# Designing a minibinder against TsaE

The target is the tRNA threonylcarbamoyladenosine biosynthesis protein TsaE from Oceanibacterium hippocampi.

Target sequence: MIRELADQEETEAVARALAAHLRNGDVLALEGTLGIGKTVLARAIIRVCMGAPVEVPSPTFTLLQSYEAKDVTIHHFDLYRIEAPEEAYELGIEDAFEDDVSLVEWPERIAGLLPAGTLVLRLEPGRGGDGSRRLAISSGDPDWVARLAGLDT

Starting minibinder sequence: MSELQQLFEIVERAAERDDAALAAAALARIEELAENSEDPSLKISVDRRRSPRLAARSGRDYTLFRVREEIRDPSGRITRISLSLLFR

This is the structural model for those sequences.
Amino acid sequence: MIRELADQEETEAVARALAAHLRNGDVLALEGTLGIGKTVLARAIIRVCMGAPVEVPSPTFTLLQSYEAKDVTIHHFDLYRIEAPEEAYELGIEDAFEDDVSLVEWPERIAGLLPAGTLVLRLEPGRGGDGSRRLAISSGDPDWVARLAGLDT
Amino acid sequence: MSELQQLFEIVERAAERDDAALAAAALARIEELAENSEDPSLKISVDRRRSPRLAARSGRDYTLFRVREEIRDPSGRITRISLSLLFR
């Protein structure tokens, strides 16, 4: 599935659609180069799931930000600075993947830890000029295909 | 820029340099400011631990900080945020 995103409003629309289909145990792998907008997409998804604007003032080198509200917990991993997969275990990544929703930036740093049902979100520069993005959504799990069938309209 | 914002920038610089002592000092001040503010909309606590398991594997002393924030918006909704920082 491919979506062209002309601006931040379209990114937020995709974030709303994705958030509506998330369940405990879901892992979303965010791929793309530095500065392509992975964090913007992740924050948009988090805001929808939390039901309110969430200000996320954090140090650039934070490895894990966790957001907990009434019935949802979302873990935002930014693994750019991780040096070994064992560091992810100290962050509690096993419980996060099992129990809650996880958004993982730089997922290649822990490729062997990703569940087989991981949804891959890849951002690339778009066709529509400066600031546009192309979002490629893929998974090897047919459950995701069924859940996201309506997004391609 | 508020003193709280300035302190989080110090934590960011400390993280960049793997300077756990500087981060600990800044985080302790952040926790103190939040406690003394008596602002019911924001609570901050900081947890610090070592990781003997990572140290044994890598030969490095690891320090993990977990900064827990509790934010109450004007509608009374509570959002809890946890930030995890690893220093080598």

All structures and binding outcomes here come from predictions of the interface, and none has been checked by experiment.

1. What happens when the binder takes E12D, R57L and S84E? Its E12 lies against target P59, T60 and F61, R57 forms a salt bridge with target E86, and S84 pairs through its backbone with target L63 and L64. The variant is predicted to weaken binding greatly, so the parent sequence stays. No reliable binding arrangement emerges. Removing a positive charge and adding a negative one may suit this acidic surface poorly, but no single mutation can be blamed.

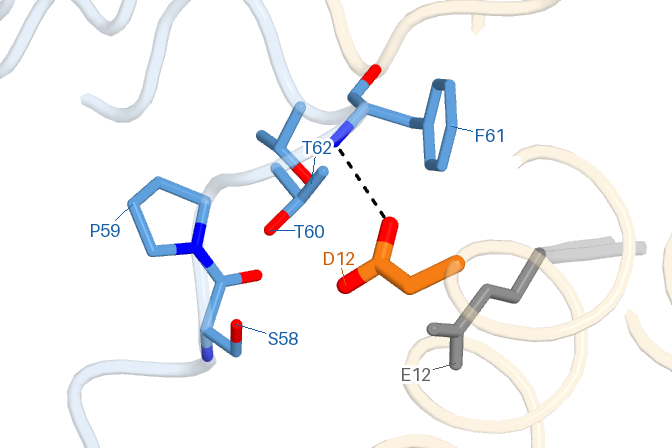
E12D near target S58 to T62, with the old side chain gray, the new one orange and target residues blue. In every panel, a dashed line is a polar contact in that particular model; the description keeps to bonds found in a majority of the models.

2. Binder E69, on the second strand, has no lasting contact with the target. What does E69Y do? It is predicted to strengthen binding and joins the parent sequence. The tyrosine rests against target V56 and P57 and hydrogen-bonds to the P57 backbone. Its ring probably covers these nonpolar side chains as glutamate could not, while still offering a polar tip.

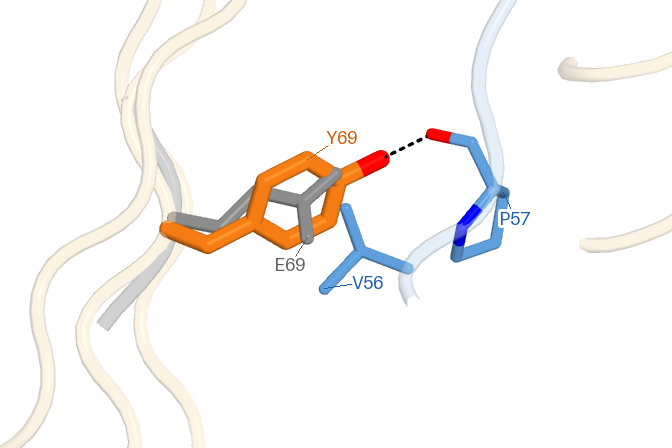
E69Y beside target V56 and P57.

3. How do V11F, E12D and R88S fare together? In the binder's first helix, V11 touches target P59 and E12 hydrogen-bonds to target T60, while R88, in a loop, forms salt bridges with target E83 and E87. Predicted binding is essentially unchanged, and the parent sequence is kept. F11 only grazes P59 and S88 loses the arginine's contacts, but D12 keeps the T60 bonds and reaches target F61. Binder M1 and Q5 also meet target P57, so gains may offset losses.

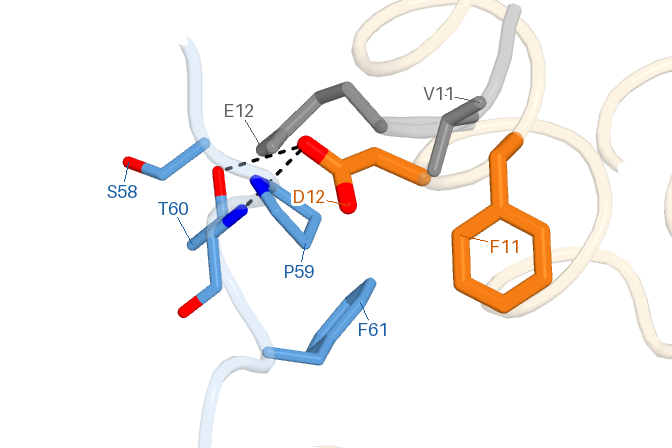
E12D and V11F near target S58, P59, T60 and F61.

4. Binder F8 sits against target P57, Y62 hydrogen-bonds to target E87, and R88 pairs with target E83 and E87. What follows from F8L, Y62M and R88E? The set is predicted to weaken binding sharply and is dropped. L8 hardly reaches P57, and neither M62 nor E88 holds a contact. Since the previous variant tolerated losing the Y62 and R88 contacts, repulsion between E88 and the target's glutamates is a plausible cause, though F8L may contribute.

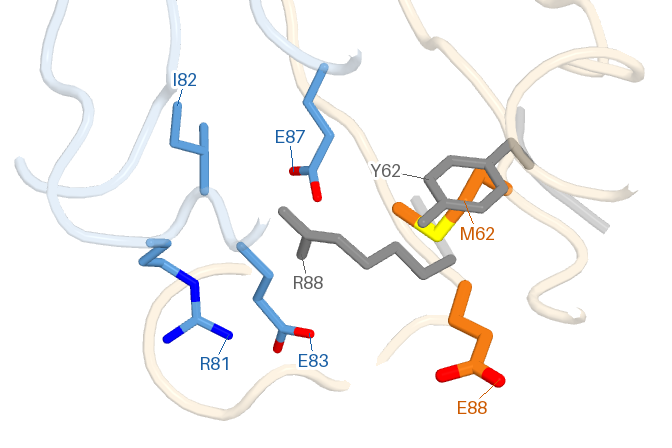
R88E and Y62M near target R81, I82, E83 and E87.

5. What is the effect of E12N, Y69H and L83D? Binder E12 bonds to target T60, Y69 covers target V56 and P57, and L83, on the third strand, touches target S58 and Q65. Together they are predicted to weaken binding severely, and none is kept. The binder shifts: N12 just brushes target R81, H69 loses contact, and D83 pairs with the backbone of target L64. Losing the hold on the target's P57 to F61 loop, and placing a charge where leucine sat, could both be responsible.

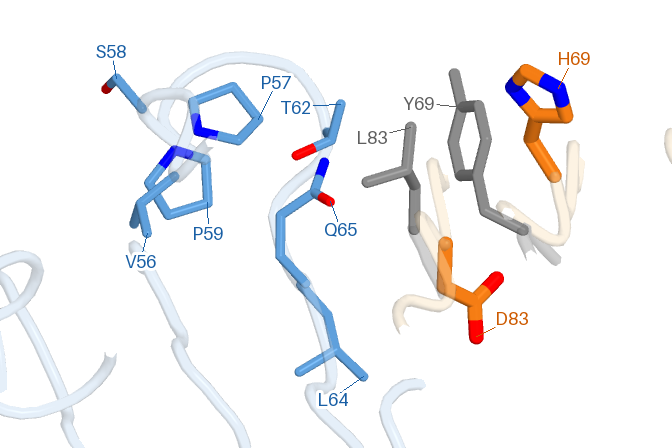
L83D and Y69H near target V56, P57, S58, L64 and Q65.

6. Suppose the binder takes F8L, Y69L and R80K. F8 and Y69 both touch target P57, and R80 makes a backbone pairing with target E68. How does binding respond? The variant is predicted to weaken it, so the parent sequence stands. L8 still touches P57 and K80 keeps the pairing, but L69 only skims target V56 and cannot hydrogen-bond through its side chain. The missing tyrosine is the likeliest cause, although it is not changed alone.

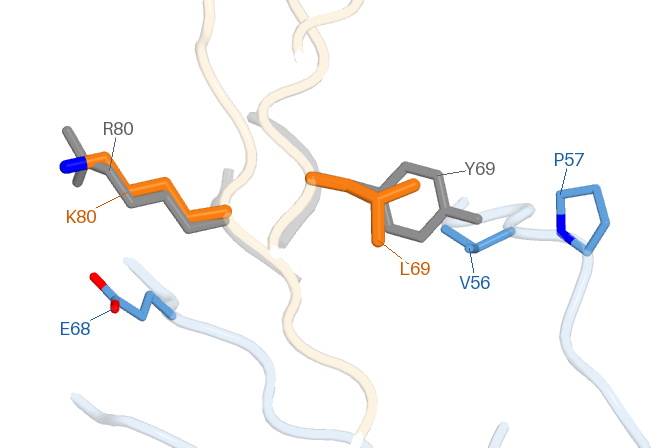
R80K and Y69L near target V56, P57 and E68.

7. Binder E12 hydrogen-bonds to target T60, R77 to the backbone of target M50, and R88 to the backbone of target R81 alongside its salt bridges. What do E12I, R77S and R88K bring? They are predicted to weaken binding substantially and are discarded. K88 preserves much of the arginine's role, but S77 loses contact and I12 touches only target P59. Binder Y69 also lets go of target P57. Isoleucine's inability to bond with T60 may loosen the grip on that whole loop.

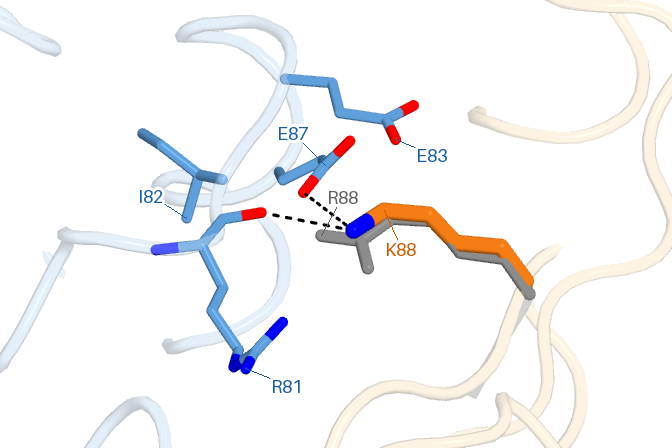
R88K near target R81, I82, E83 and E87.

8. What about E12I with L64V and L83F? Binder E12 engages target P59 and T60, binder L64 lightly brushes target E90 and L91, and L83 touches target S58 and Q65. This combination is predicted to weaken binding greatly and is not adopted. I12 meets only target F61, V64 remains marginal, and F83 lies against target T62 and Q65. The T60 bonds are again absent, and the larger ring may also displace the target loop, since binder F8 loses target P57.

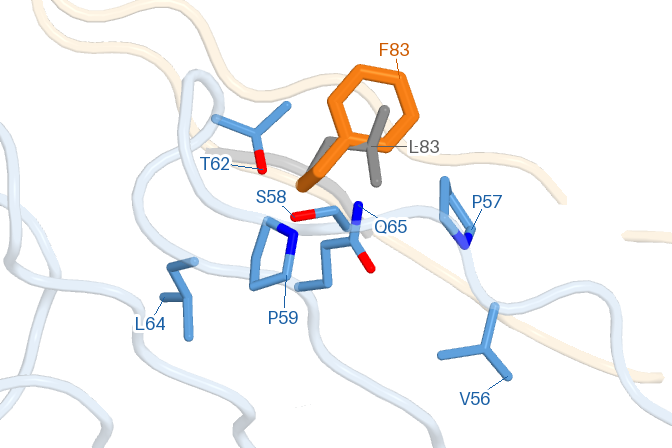
L83F near target S58, P59, T62 and Q65.

9. On the binder's third strand, I78 grazes target E68 and A69, I81 touches target V54, V56 and Y67, and S82 pairs with the backbone of target S66. How do I78H, I81F and S82M perform? They are predicted to weaken binding by a wide margin, leaving the parent sequence in place. H78 makes no lasting contact, yet F81 and M82 keep their partners, so the local contacts explain little. Added bulk may disturb the fit elsewhere, as binder R49 loses its salt bridge with target E90.

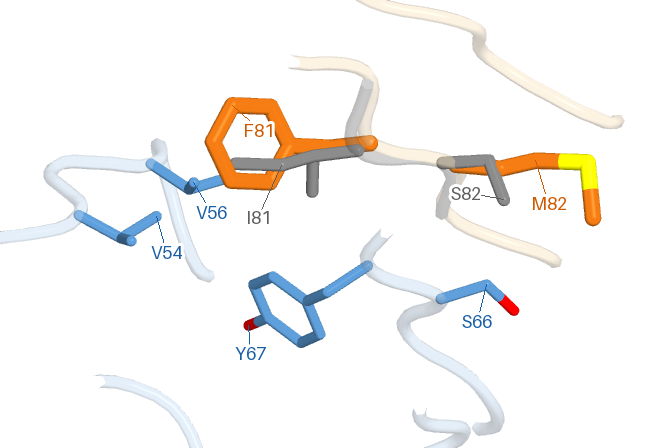
I81F and S82M near target V54, V56, S66 and Y67.

10. Binder P40 lies in a loop without steady target contact. What does P40E do? Predicted binding stays about level, and the mutation is not retained. E40 finds no partner either, which suggests the position is too far from the target to matter much.

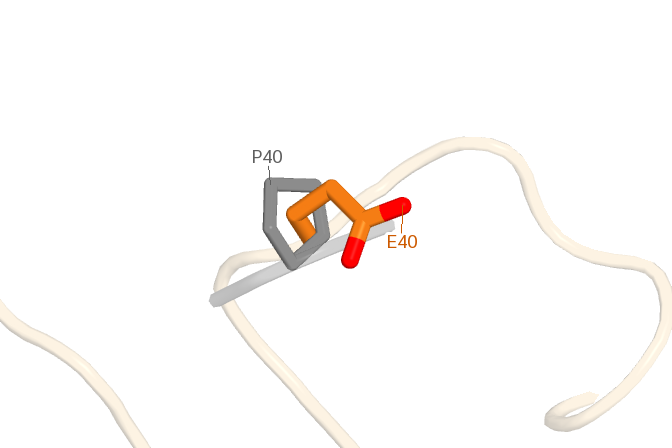
P40E, with no target residue close enough to be drawn.

11. What comes of F8D, E12A and S51D? Binder F8 touches target P57, E12 bonds to target T60, and S51 hydrogen-bonds to target E90. The variant is predicted to weaken binding heavily and is set aside. D8 and D51 make no stable contacts, and A12 touches only target F61. Each mutation could hurt: aspartate is a poor partner for a proline ring, alanine cannot replace the T60 bonds, and D51 probably repels E90.

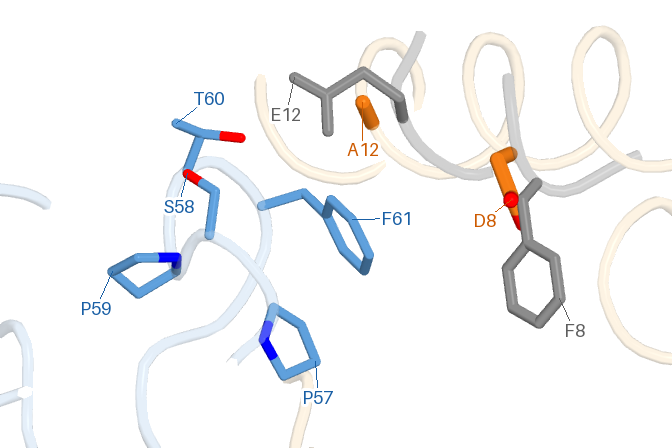
E12A and F8D near target P57, S58, P59, T60 and F61.

12. Binder Q5 and S45 have no lasting target contacts, while E12 engages target P59 and T60. What happens with Q5E, E12D and S45R? The trio is predicted to strengthen binding, and all three enter the parent sequence. D12 keeps the T60 bonds, touches target F61 and adds a hydrogen bond to its backbone. E5 reaches target P57, while R45 makes no steady contact. The shorter acid may fit the loop more closely, but E12D also appears in variants 1 and 3 without a gain and cannot take sole credit.

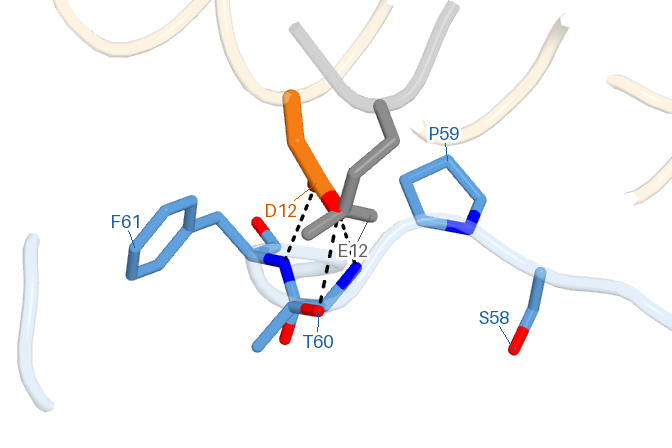
E12D near target S58, P59, T60 and F61.

13. How does the binder respond to A25E, S58D and T79F? Its A25 and S58 have no steady contacts, and T79 only skims target M50, V54 and E68. These mutations are predicted to strengthen binding and are all carried into the parent sequence. E25 and D58 remain without partners, whereas F79 settles against target M50, A52, V54 and A69. The ring probably fills a nonpolar patch that threonine hardly reaches, though the other mutations may help indirectly.

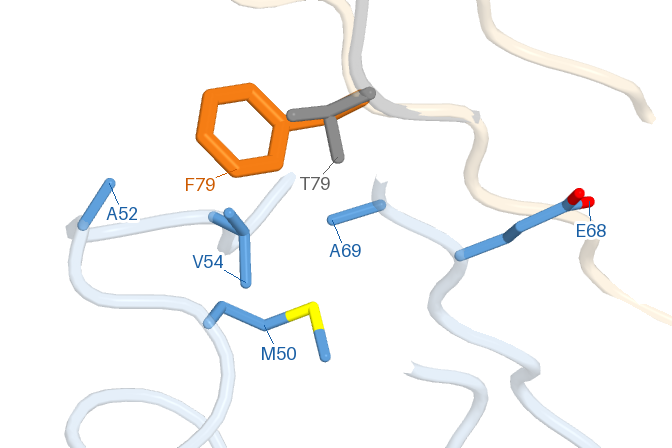
T79F near target M50, A52, V54, E68 and A69.

14. Binder L4 touches target P57, I71 grazes target V56, and L83 meets target S58 and Q65. What results from L4R, I71F and L83E? The variant is predicted to weaken binding drastically and is rejected. The binder shifts, R4 and F71 hold no contacts, and E83 pairs with the backbone of target L64. Binder F8 loses target P57, S58 and P59. The resemblance to variant 5 suggests that an acid at binder position 83 disturbs the alignment of the paired strands.

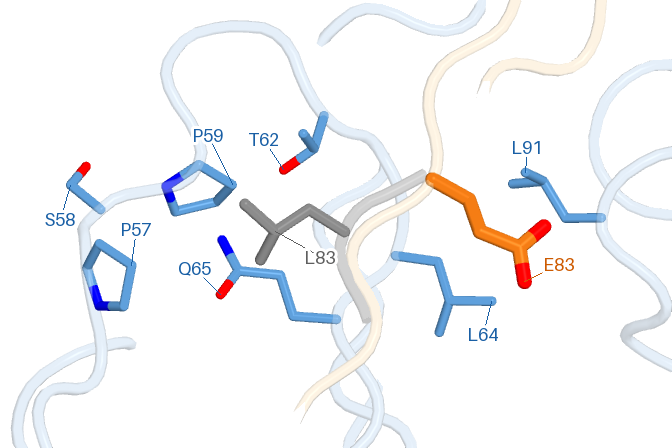
L83E near target S58, P59, T62, L64 and Q65.

15. What does L83S do alone, given that binder L83 touches target S58 and Q65? Predicted binding hardly changes, and the parent sequence keeps its leucine. S83 touches target T62 and hydrogen-bonds to Q65. Leucine therefore seems dispensable, and any harm from aspartate, glutamate or phenylalanine here more likely reflects charge or bulk.

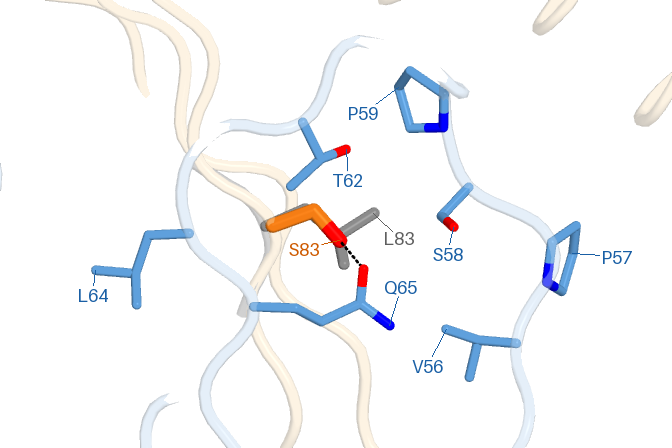
L83S near target S58, T62, L64 and Q65.

The best design is variant 13, which carries Q5E, E12D, A25E, S45R, S58D, E69Y and T79F and is predicted to bind far more strongly than the starting sequence.

Final sequence: MSELEQLFEIVDRAAERDDAALAAEALARIEELAENSEDPSLKIRVDRRRSPRLAARDGRDYTLFRVRYEIRDPSGRIFRISLSLLFR

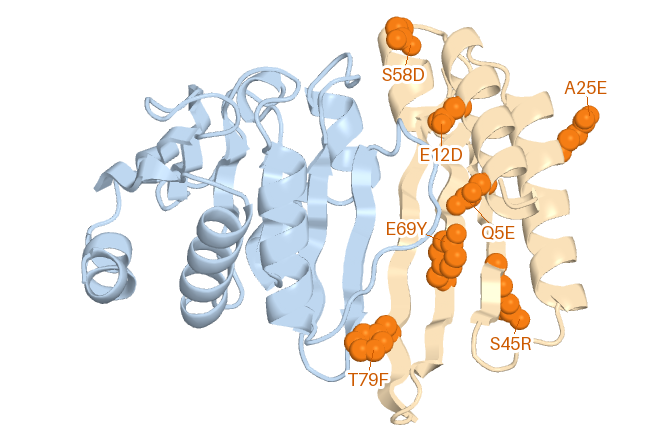
The final complex, with the target pale blue, the binder pale orange and side chains that differ from the start shown as orange spheres.

For this target, the predictions favor a binder strand whose R80, S82 and S84 pair through their backbones with the target strand running from L63 to E68. Nonpolar side chains accompany it, with binder I81 against target V56 and Y67 and a phenylalanine at binder position 79 covering target M50, A52, V54 and A69. Binder position 83 accepts leucine or serine.

The target's V56 to F61 loop is best served by aromatic residues at binder positions 8 and 69, with Y69 the only gain traced to a single mutation. It also favors an acid at binder position 12 that hydrogen-bonds to target T60, aspartate in the best design. The target's E83, E86, E87 and E90 are met by binder R49, R57, R60 and R88, with S51 donating a hydrogen bond, although R88 can be lost in at least one combination.

The predictions discourage acids at binder positions 51, 83 and 88, side chains at position 12 that give up the T60 bonds, loss of the rings at 8 and 69, and extra bulk at 81 to 83. These cautions come from combined mutations, so each is an inference.